# Fitting an antibody to the helices of a Fis family regulator

Alanine-rich helices pose an awkward chemical problem: their small methyl groups offer little to grip, and the charged side chains around them are costly to strip of water. An antibody Fv faced such a site on a Fis family transcriptional regulator from Halomonas kenyensis. All structures and outcomes here came from computational predictions, not measurements.

Target sequence: MIAKKERGKMERRLSAALTHACEQAKLLLPGFCWLTHEVDYQRFPESLVVTWVFDTHPNLANALKGDGRRQVADLTAEALAAAGLDVGDASRHLDFDSEEACEREHGGNWQRRLRSNSTRH

Starting Fv: VH: QVQLQQSGAELVRPGTSVKMSCKAAGYTFTRYSMGWIKQRPGHGLEWIGDINPRYGYTNYNEKFKVKATLTADTSSVTAYMQLSSLTSEDSAIYYCTRDLLLIPIYWGQGTLVTVSA VL: DIVMTQSPSSLAMSVGQKVTLSCKSSQSLQLSDDGIYALAWYQQKPGQSPKMLVYFADLQQSGVPDRFIGSGSGTDFTLTISSVQAEDLADYFCQQFMIIPLTFGAGTKLELK

The two are predicted to dock like this:
Amino acid sequence: MIAKKERGKMERRLSAALTHACEQAKLLLPGFCWLTHEVDYQRFPESLVVTWVFDTHPNLANALKGDGRRQVADLTAEALAAAGLDVGDASRHLDFDSEEACEREHGGNWQRRLRSNSTRH
Amino acid sequence: QVQLQQSGAELVRPGTSVKMSCKAAGYTFTRYSMGWIKQRPGHGLEWIGDINPRYGYTNYNEKFKVKATLTADTSSVTAYMQLSSLTSEDSAIYYCTRDLLLIPIYWGQGTLVTVSA
Amino acid sequence: DIVMTQSPSSLAMSVGQKVTLSCKSSQSLQLSDDGIYALAWYQQKPGQSPKMLVYFADLQQSGVPDRFIGSGSGTDFTLTISSVQAEDLADYFCQQFMIIPLTFGAGTKLELK
């Protein structure tokens, strides 16, 4: 639970840090497109999820091979720490998706596919 | 609270090498990069490079690529920088930093290196 | 490399006055269309290591007094100290974290008049 007046400050910090992580990740991960976060501040930080979106399923699968999932978890942890948040195990706050899956399942409509409390970076 | 304790001042001769340390506390050492920054009067602050302690991979400023060698020892929770072939231009204060996404947020107290004949 | 240019090089002020420090980058530091910039400000007191005051141009680091206000966009950034205190007498550096190598401005020395 986070106080109402502090929610805006945390959201600004999360948005800035996650945007920076997104720009760094575009340089590192072939096929990576963007990320989004969703959070319910009444269940903070447990409800926080960062979804990493790739262009295709093959590129997503390729990015997660070997230590790739840990690399993404570490990048997520760094971004959250830059926002002033230590979640312990960042892997519990991750999800993955692709433009290809969105196109197939929702006609490319990310608003329909994502939850209403998501913020795209 | 994050703490970075650097090794003591060094007085060394030209042409030799020096290795300084940065012992970390108050966070999970393997999760965050350790950066290194040089400060000389009149030359400001210069980024030397960084190291990922978990995997050991490094990024160097091209200016320092031959001069500096960055290592980390996860068992002692300590990062190291070795400077080789020392000259008077290497006399400076050297800081280690815990970086978050290339942002030097936490700084050690600095290690003074004096290169004197 | 991104060149960071600070002005003035030094400034003498009385306690209670408003101080504005300038930092300019040779390239845009814009990370997104939402106005997020890869720019930090540091304070260094004599004999101490630098301490971060502001990051992402306008986000105050935890524990930093409210009087330290970052602003700016694109290539032009400012740090404002709304009412200078005696303990604010220090060197101030800006720094970009857009691309390696990380680069710093030459600093502004703030002195008591």

Binder residues carry H: (heavy chain) or L: (light chain), while target residues have no prefix. Numbering is sequential along each chain. Each candidate was built on the incumbent, the best design so far, and compared with it.

## Candidate 1

H:Y55->W enlarged a CDR-H2 ring resting on D67, and L:D58->E lengthened the CDR-L2 acid paired with R12. With both applied, predicted contact with the target weakened sharply. No reliable pose emerged, so either the extra bulk or an altered salt-bridge geometry could have been responsible.

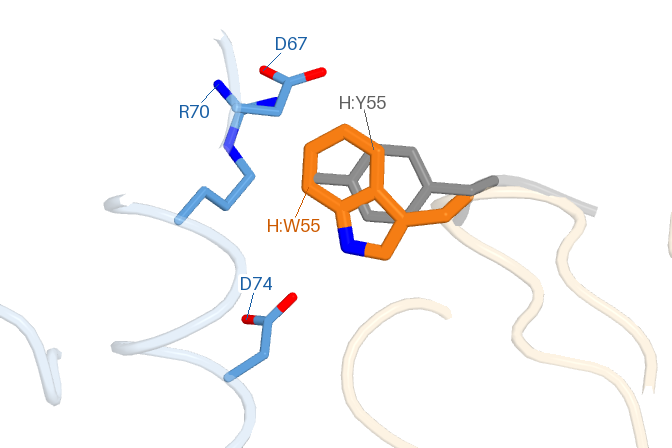
H:Y55->W near D67, R70 and D74, overlaid on the earlier pose, with the old side chain gray, the new one orange and target residues blue. The close-ups each come from a single predicted structure, whose polar contacts are dashed; the text goes by what most predictions agree on, which may be fewer bonds.

## Candidate 2

H:R54->H replaced a CDR-H2 arginine that paired with D74 while lying against the like-charged R70. H:L102->P changed a CDR-H3 residue that grazed Q24. According to the prediction, the pair made the binder worse at holding the target. H:P102 reached H20, but H:H54 only brushed D67 and R70. Losing the salt bridge may have outweighed any relief from repulsion.

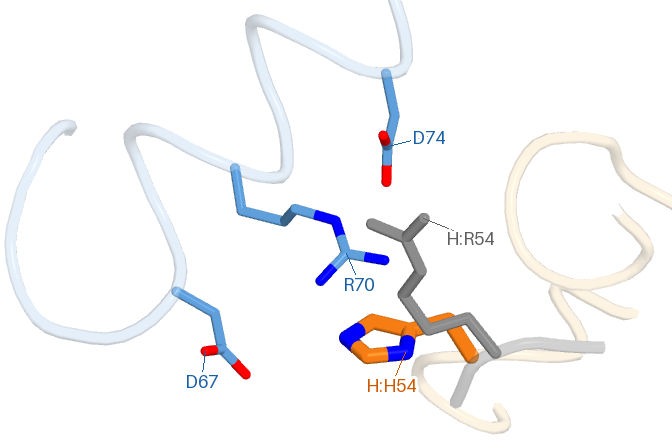
H:R54->H beside D67, R70 and D74.

## Candidate 3

L:S32->R added charge where CDR-L1 skimmed T19, and L:L59->N replaced a CDR-L2 leucine lying against R12 and R13. The pair severely impaired predicted binding. The model found no dependable pose. Asparagine may have been a poor cover for the arginines' hydrocarbon stems, though the added charge was also suspect.

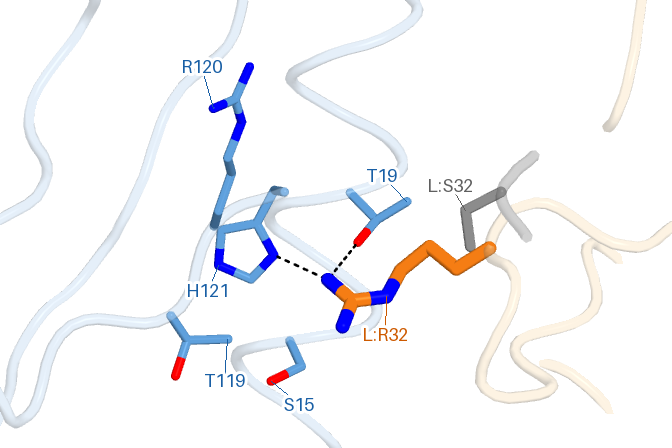
L:S32->R with S15, T19 and R120.

## Candidate 4

L:L59->F put an aromatic ring in place of the leucine against R12 and R13. With this edit, predicted contact persisted essentially unchanged, and the incumbent stayed. The ring kept both arginines and added A16, while the L:G35 backbone hydrogen-bonded to R12. Leucine apparently already supplied enough nonpolar surface.

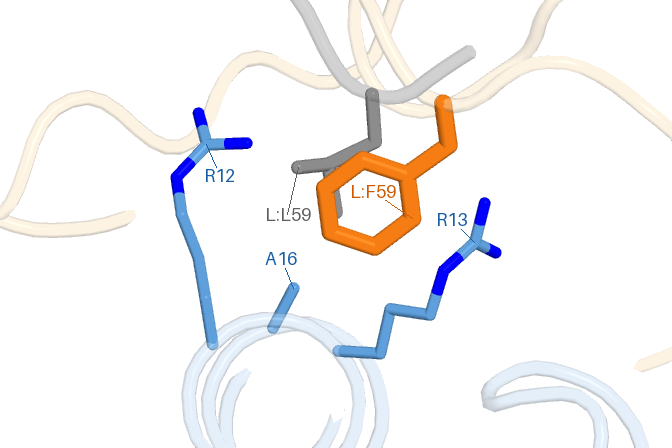
L:L59->F beside R12, R13 and A16.

## Candidate 5

L:S32->W enlarged the serine near T19, and L:F56->D replaced the CDR-L2 ring covering A16, A17 and H20. The prediction made this binder far worse at holding the target. It had no convincing pose. Burying a carboxylate against alanines would be expensive, although the tryptophan could also have interfered.

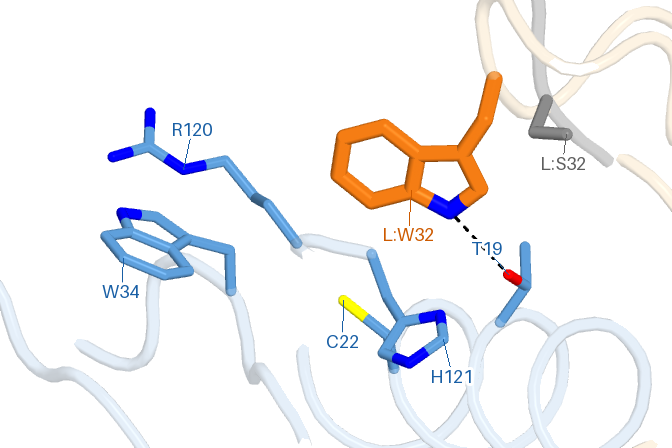
L:S32->W with T19, C22 and W34.

## Candidate 6

H:R31->S removed a CDR-H1 hydrogen bond to the G88 backbone. H:L101->W enlarged the CDR-H3 leucine nestled among H20, A21, E78 and A79. Together they greatly impaired modelled binding. The placement was uncertain, but tryptophan may have been too large for this space between helices.

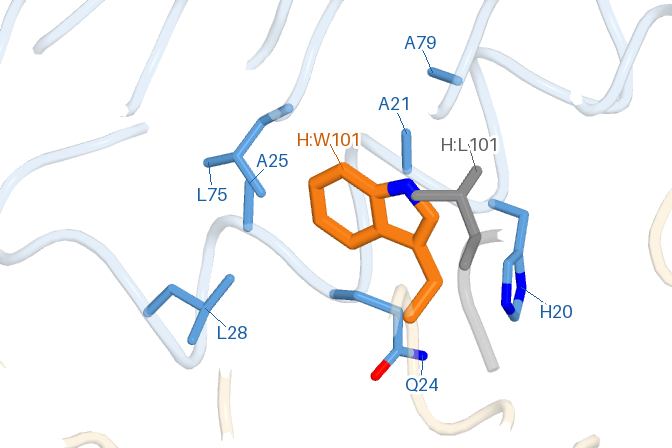
H:L101->W among H20, A21, Q24, L75 and A79.

## Candidate 7

In CDR-H1, H:Y32->L replaced a ring lying on E78, and H:S33->V changed a residue with no consistent target contact. Once both were applied, predicted contact weakened greatly. No trustworthy pose remained to show whether the missing ring or a disturbed loop mattered more.

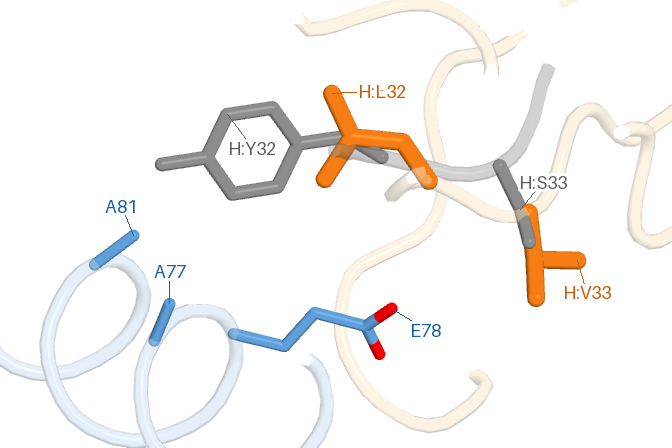
H:Y32->L and H:S33->V near A77, E78 and A81.

## Candidate 8

H:L100->Y enlarged the CDR-H3 residue on A81 and A82, while L:F56->L shrank the cover over A16, A17 and H20. According to the model, the binder became much worse at holding the target. It could not be placed with confidence. Both positions stayed largely hydrophobic, suggesting that shape mattered too.

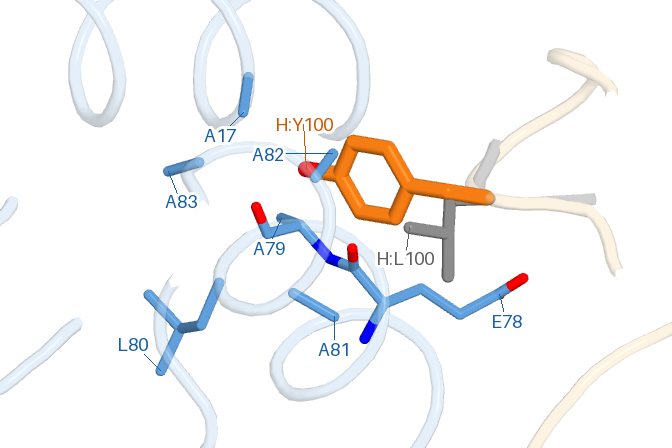
H:L100->Y near E78, A81 and A82, overlaid on the earlier pose.

## Candidate 9

H:L100->P put proline in place of the leucine on A81 and A82. The edit improved predicted binding, and this candidate became the incumbent. Proline kept both alanines and added E78. Nearby, H:Y32 gained A77, H:L101 gained A82 and H:I103 reached H20. Because proline restricts the backbone, it may have settled CDR-H3 into a closer fit.

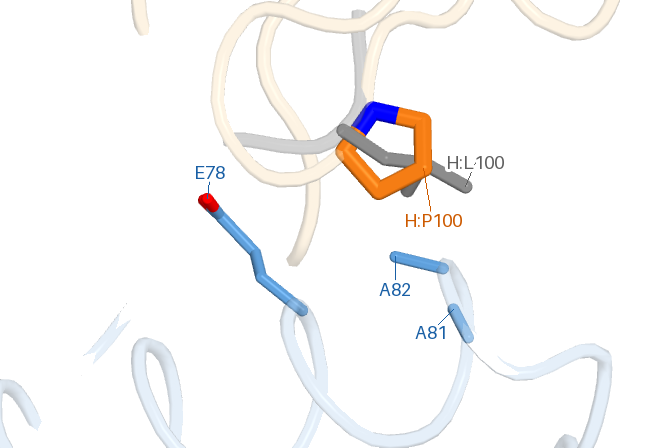
H:L100->P against E78, A81 and A82.

## Candidate 10

L:L31->Q made a CDR-L1 contact with H20 polar. L:Y55->W enlarged a framework tyrosine that touched A82 and hydrogen-bonded to its backbone. With these edits, computed contact weakened markedly. Glutamine hydrogen-bonded to H20, and tryptophan lay on A82 and A83 without the old bond. H:L101 lost A17 and A82, so the bulkier ring may have crowded CDR-H3.

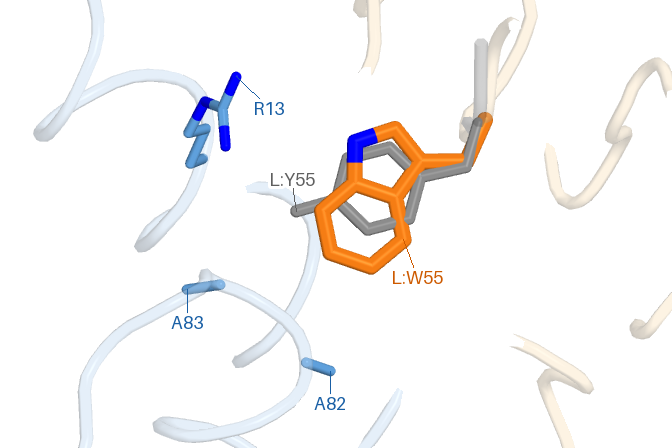
L:Y55->W near R13, A82 and A83.

## Candidate 11

H:L101->V shortened the leucine that now touched A17, H20, A21, E78, A79 and A82. L:I36->Q replaced a CDR-L1 isoleucine on A16 and T19. The prediction left the binder worse at holding the target. Glutamine kept its neighbours and hydrogen-bonded to T19, but valine lost A17, A82 and a backbone bond to Q24. The new polar contact probably could not repay the looser packing.

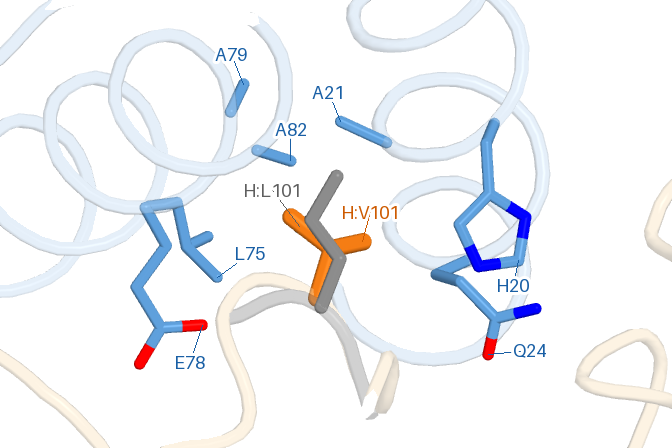
H:L101->V among H20, A21, E78, A79 and A82.

## Candidate 12

H:Y32->R replaced the ring now spanning A77, E78 and A81, and H:I105->A trimmed a CDR-H3 residue grazing A82. The pair badly impaired predicted binding. Arginine left the helix for a salt bridge with D86, and alanine made no lasting contact. H:I103 also lost H20, and L:Y55 its packing on A82. An ion pair seemed a poor exchange for that coverage.

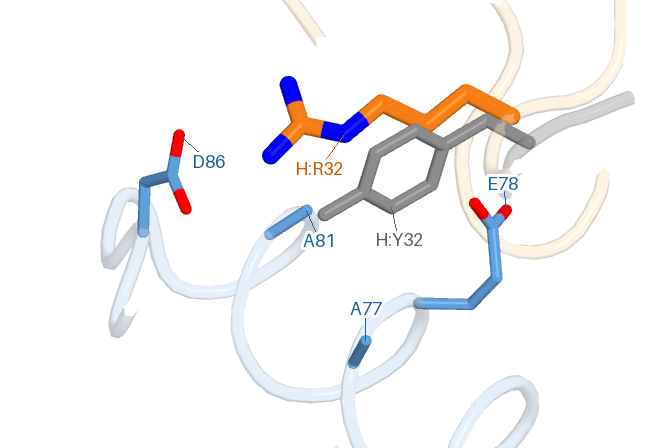
H:Y32->R with A77, E78, A81 and D86.

## Candidate 13

L:A38->L extended a CDR-L1 residue that had no regular target contact. With it applied, predicted contact stayed about the same, so the edit was not retained. Leucine reached H20 and L:L31 gained T19 and E23, but H:I103 lost H20. The gains and the loss may simply have cancelled.

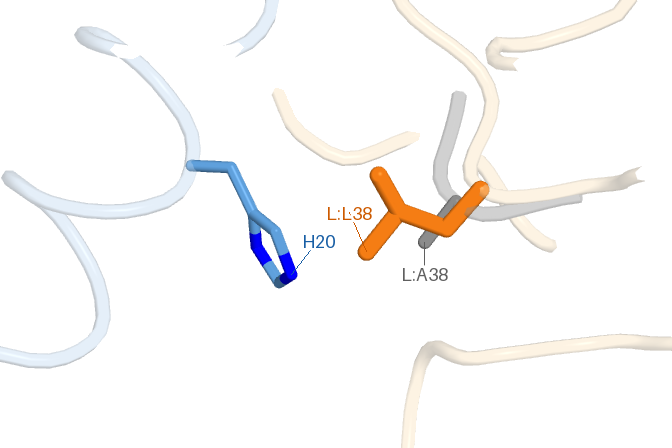
L:A38->L beside H20.

## Candidate 14

L:D34->H was combined with L:A38->L, at CDR-L1 positions that both lacked steady target contact in the incumbent. According to the prediction, the binder became better at holding the target, and both edits were carried forward. Histidine lay against T19 and E23 and hydrogen-bonded to E23, as did L:S32. Leucine behaved as before. Since L:A38->L alone was neutral, the gain pointed to histidine, at least in this combination. It likely helped by replacing an acid near E23 with a hydrogen-bond donor.

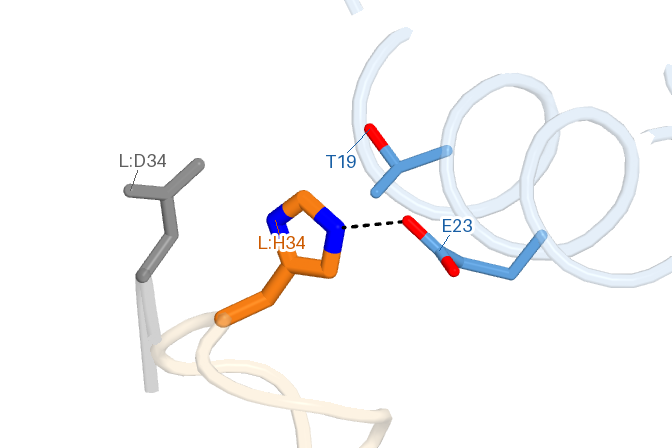
L:D34->H beside T19 and E23, with the old binder overlaid on the new pose.

## Candidate 15

L:L31->V shortened the leucine across T19, H20 and E23, and L:F56->V shrank the ring over A16, A17 and H20. These edits strongly impaired modelled binding. L:V31 kept only E23 and L:V56 only A16, while H:L101 lost its backbone bonds to H20 and E78. Withdrawing both side chains from H20 plausibly loosened the whole interface.

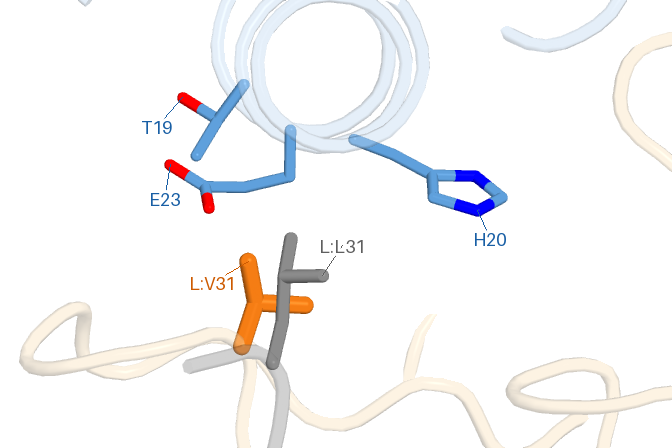
L:L31->V near T19, H20 and E23.

## Candidate 16

H:R98->S removed a CDR-H3 salt bridge with D86, and H:L101->F enlarged the leucine between the H20 and E78 helices. With both applied, predicted contact was about unchanged, and neither was kept. Serine made no steady contact. Phenylalanine preserved the backbone bonds to H20 and E78 and traded A17 and A82 for Q24 and L75. The ring seemed to fit, though whether it offset the lost bridge was unresolved.

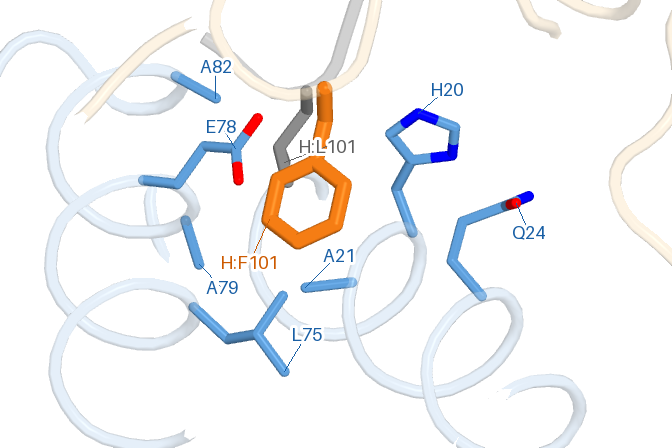
H:L101->F among H20, A21, Q24, L75, E78 and A79.

## Candidate 17

H:R31->T shortened an arginine that touched A77 and hydrogen-bonded to the V87 and G88 backbones. L:Y55->L replaced the tyrosine packed and hydrogen-bonded against A82. The prediction made the binder better at holding the target, and this became the incumbent. Threonine rested on D74, leucine scarcely reached A82, and H:Y55 gained Q71, while H:L101 lost A17. With hydrogen bonds lost, the contacts did not readily explain the gain, and neither edit could be credited alone.

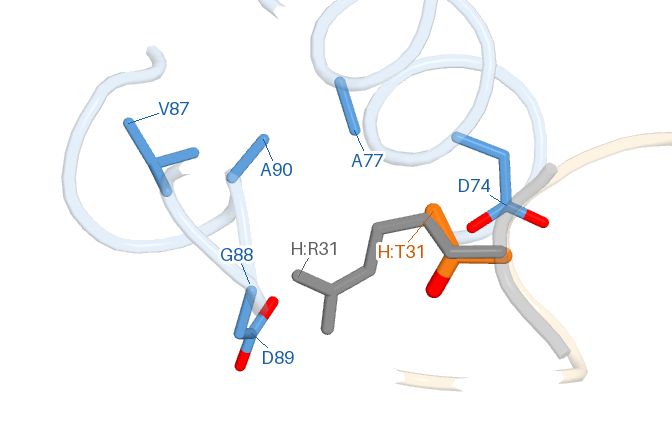
H:R31->T with D74, A77, V87 and G88.

## The resulting design

Candidate 17 was the best overall, with a confidently modelled interface and predicted binding far better than at the start. It carried H:R31->T, H:L100->P, L:D34->H, L:A38->L and L:Y55->L.

Final Fv: VH: QVQLQQSGAELVRPGTSVKMSCKAAGYTFTTYSMGWIKQRPGHGLEWIGDINPRYGYTNYNEKFKVKATLTADTSSVTAYMQLSSLTSEDSAIYYCTRDPLLIPIYWGQGTLVTVSA VL: DIVMTQSPSSLAMSVGQKVTLSCKSSQSLQLSDHGIYLLAWYQQKPGQSPKMLVLFADLQQSGVPDRFIGSGSGTDFTLTISSVQAEDLADYFCQQFMIIPLTFGAGTKLELK

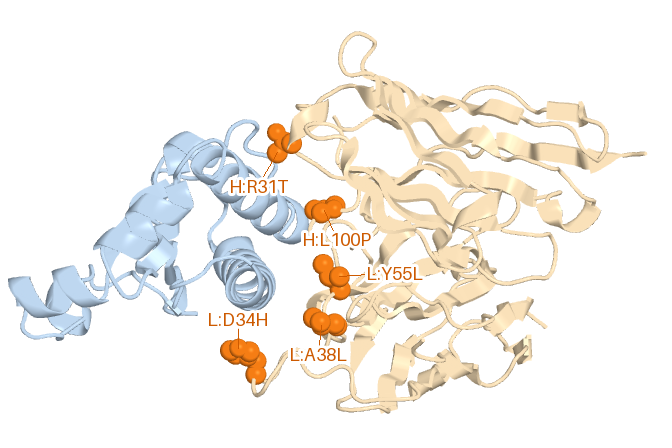
The final complex, with the target pale blue, the binder pale orange and side chains differing from the start as orange spheres.

## What this target wants

The predictions favored close nonpolar packing around H20 and the neighbouring alanines. That meant leucine, or possibly phenylalanine, at H:101 between the helices, leucine at L:31 and an aromatic ring at L:56. Every candidate replacing L:F56 fared far worse, though each carried another edit. Along the stretch from A77 to A82, the model favored compact proline at H:100 and tyrosine at H:32.

Around this core, the favored design offered E23 hydrogen-bonding partners in L:H34 and L:S32, and kept salt bridges from H:R54 to D74, H:R98 to D86 and L:D58 to R12. Leucine or phenylalanine at L:59 suited the stems of R12 and R13, and smaller side chains at H:31 and L:55 were favored as a pair.

With the caveat that these changes came in pairs, the predictions argued against introducing tryptophan at the positions tried, shrinking the side chains around H20, and exchanging snug nonpolar contacts for polar ones merely to gain a hydrogen bond or salt bridge.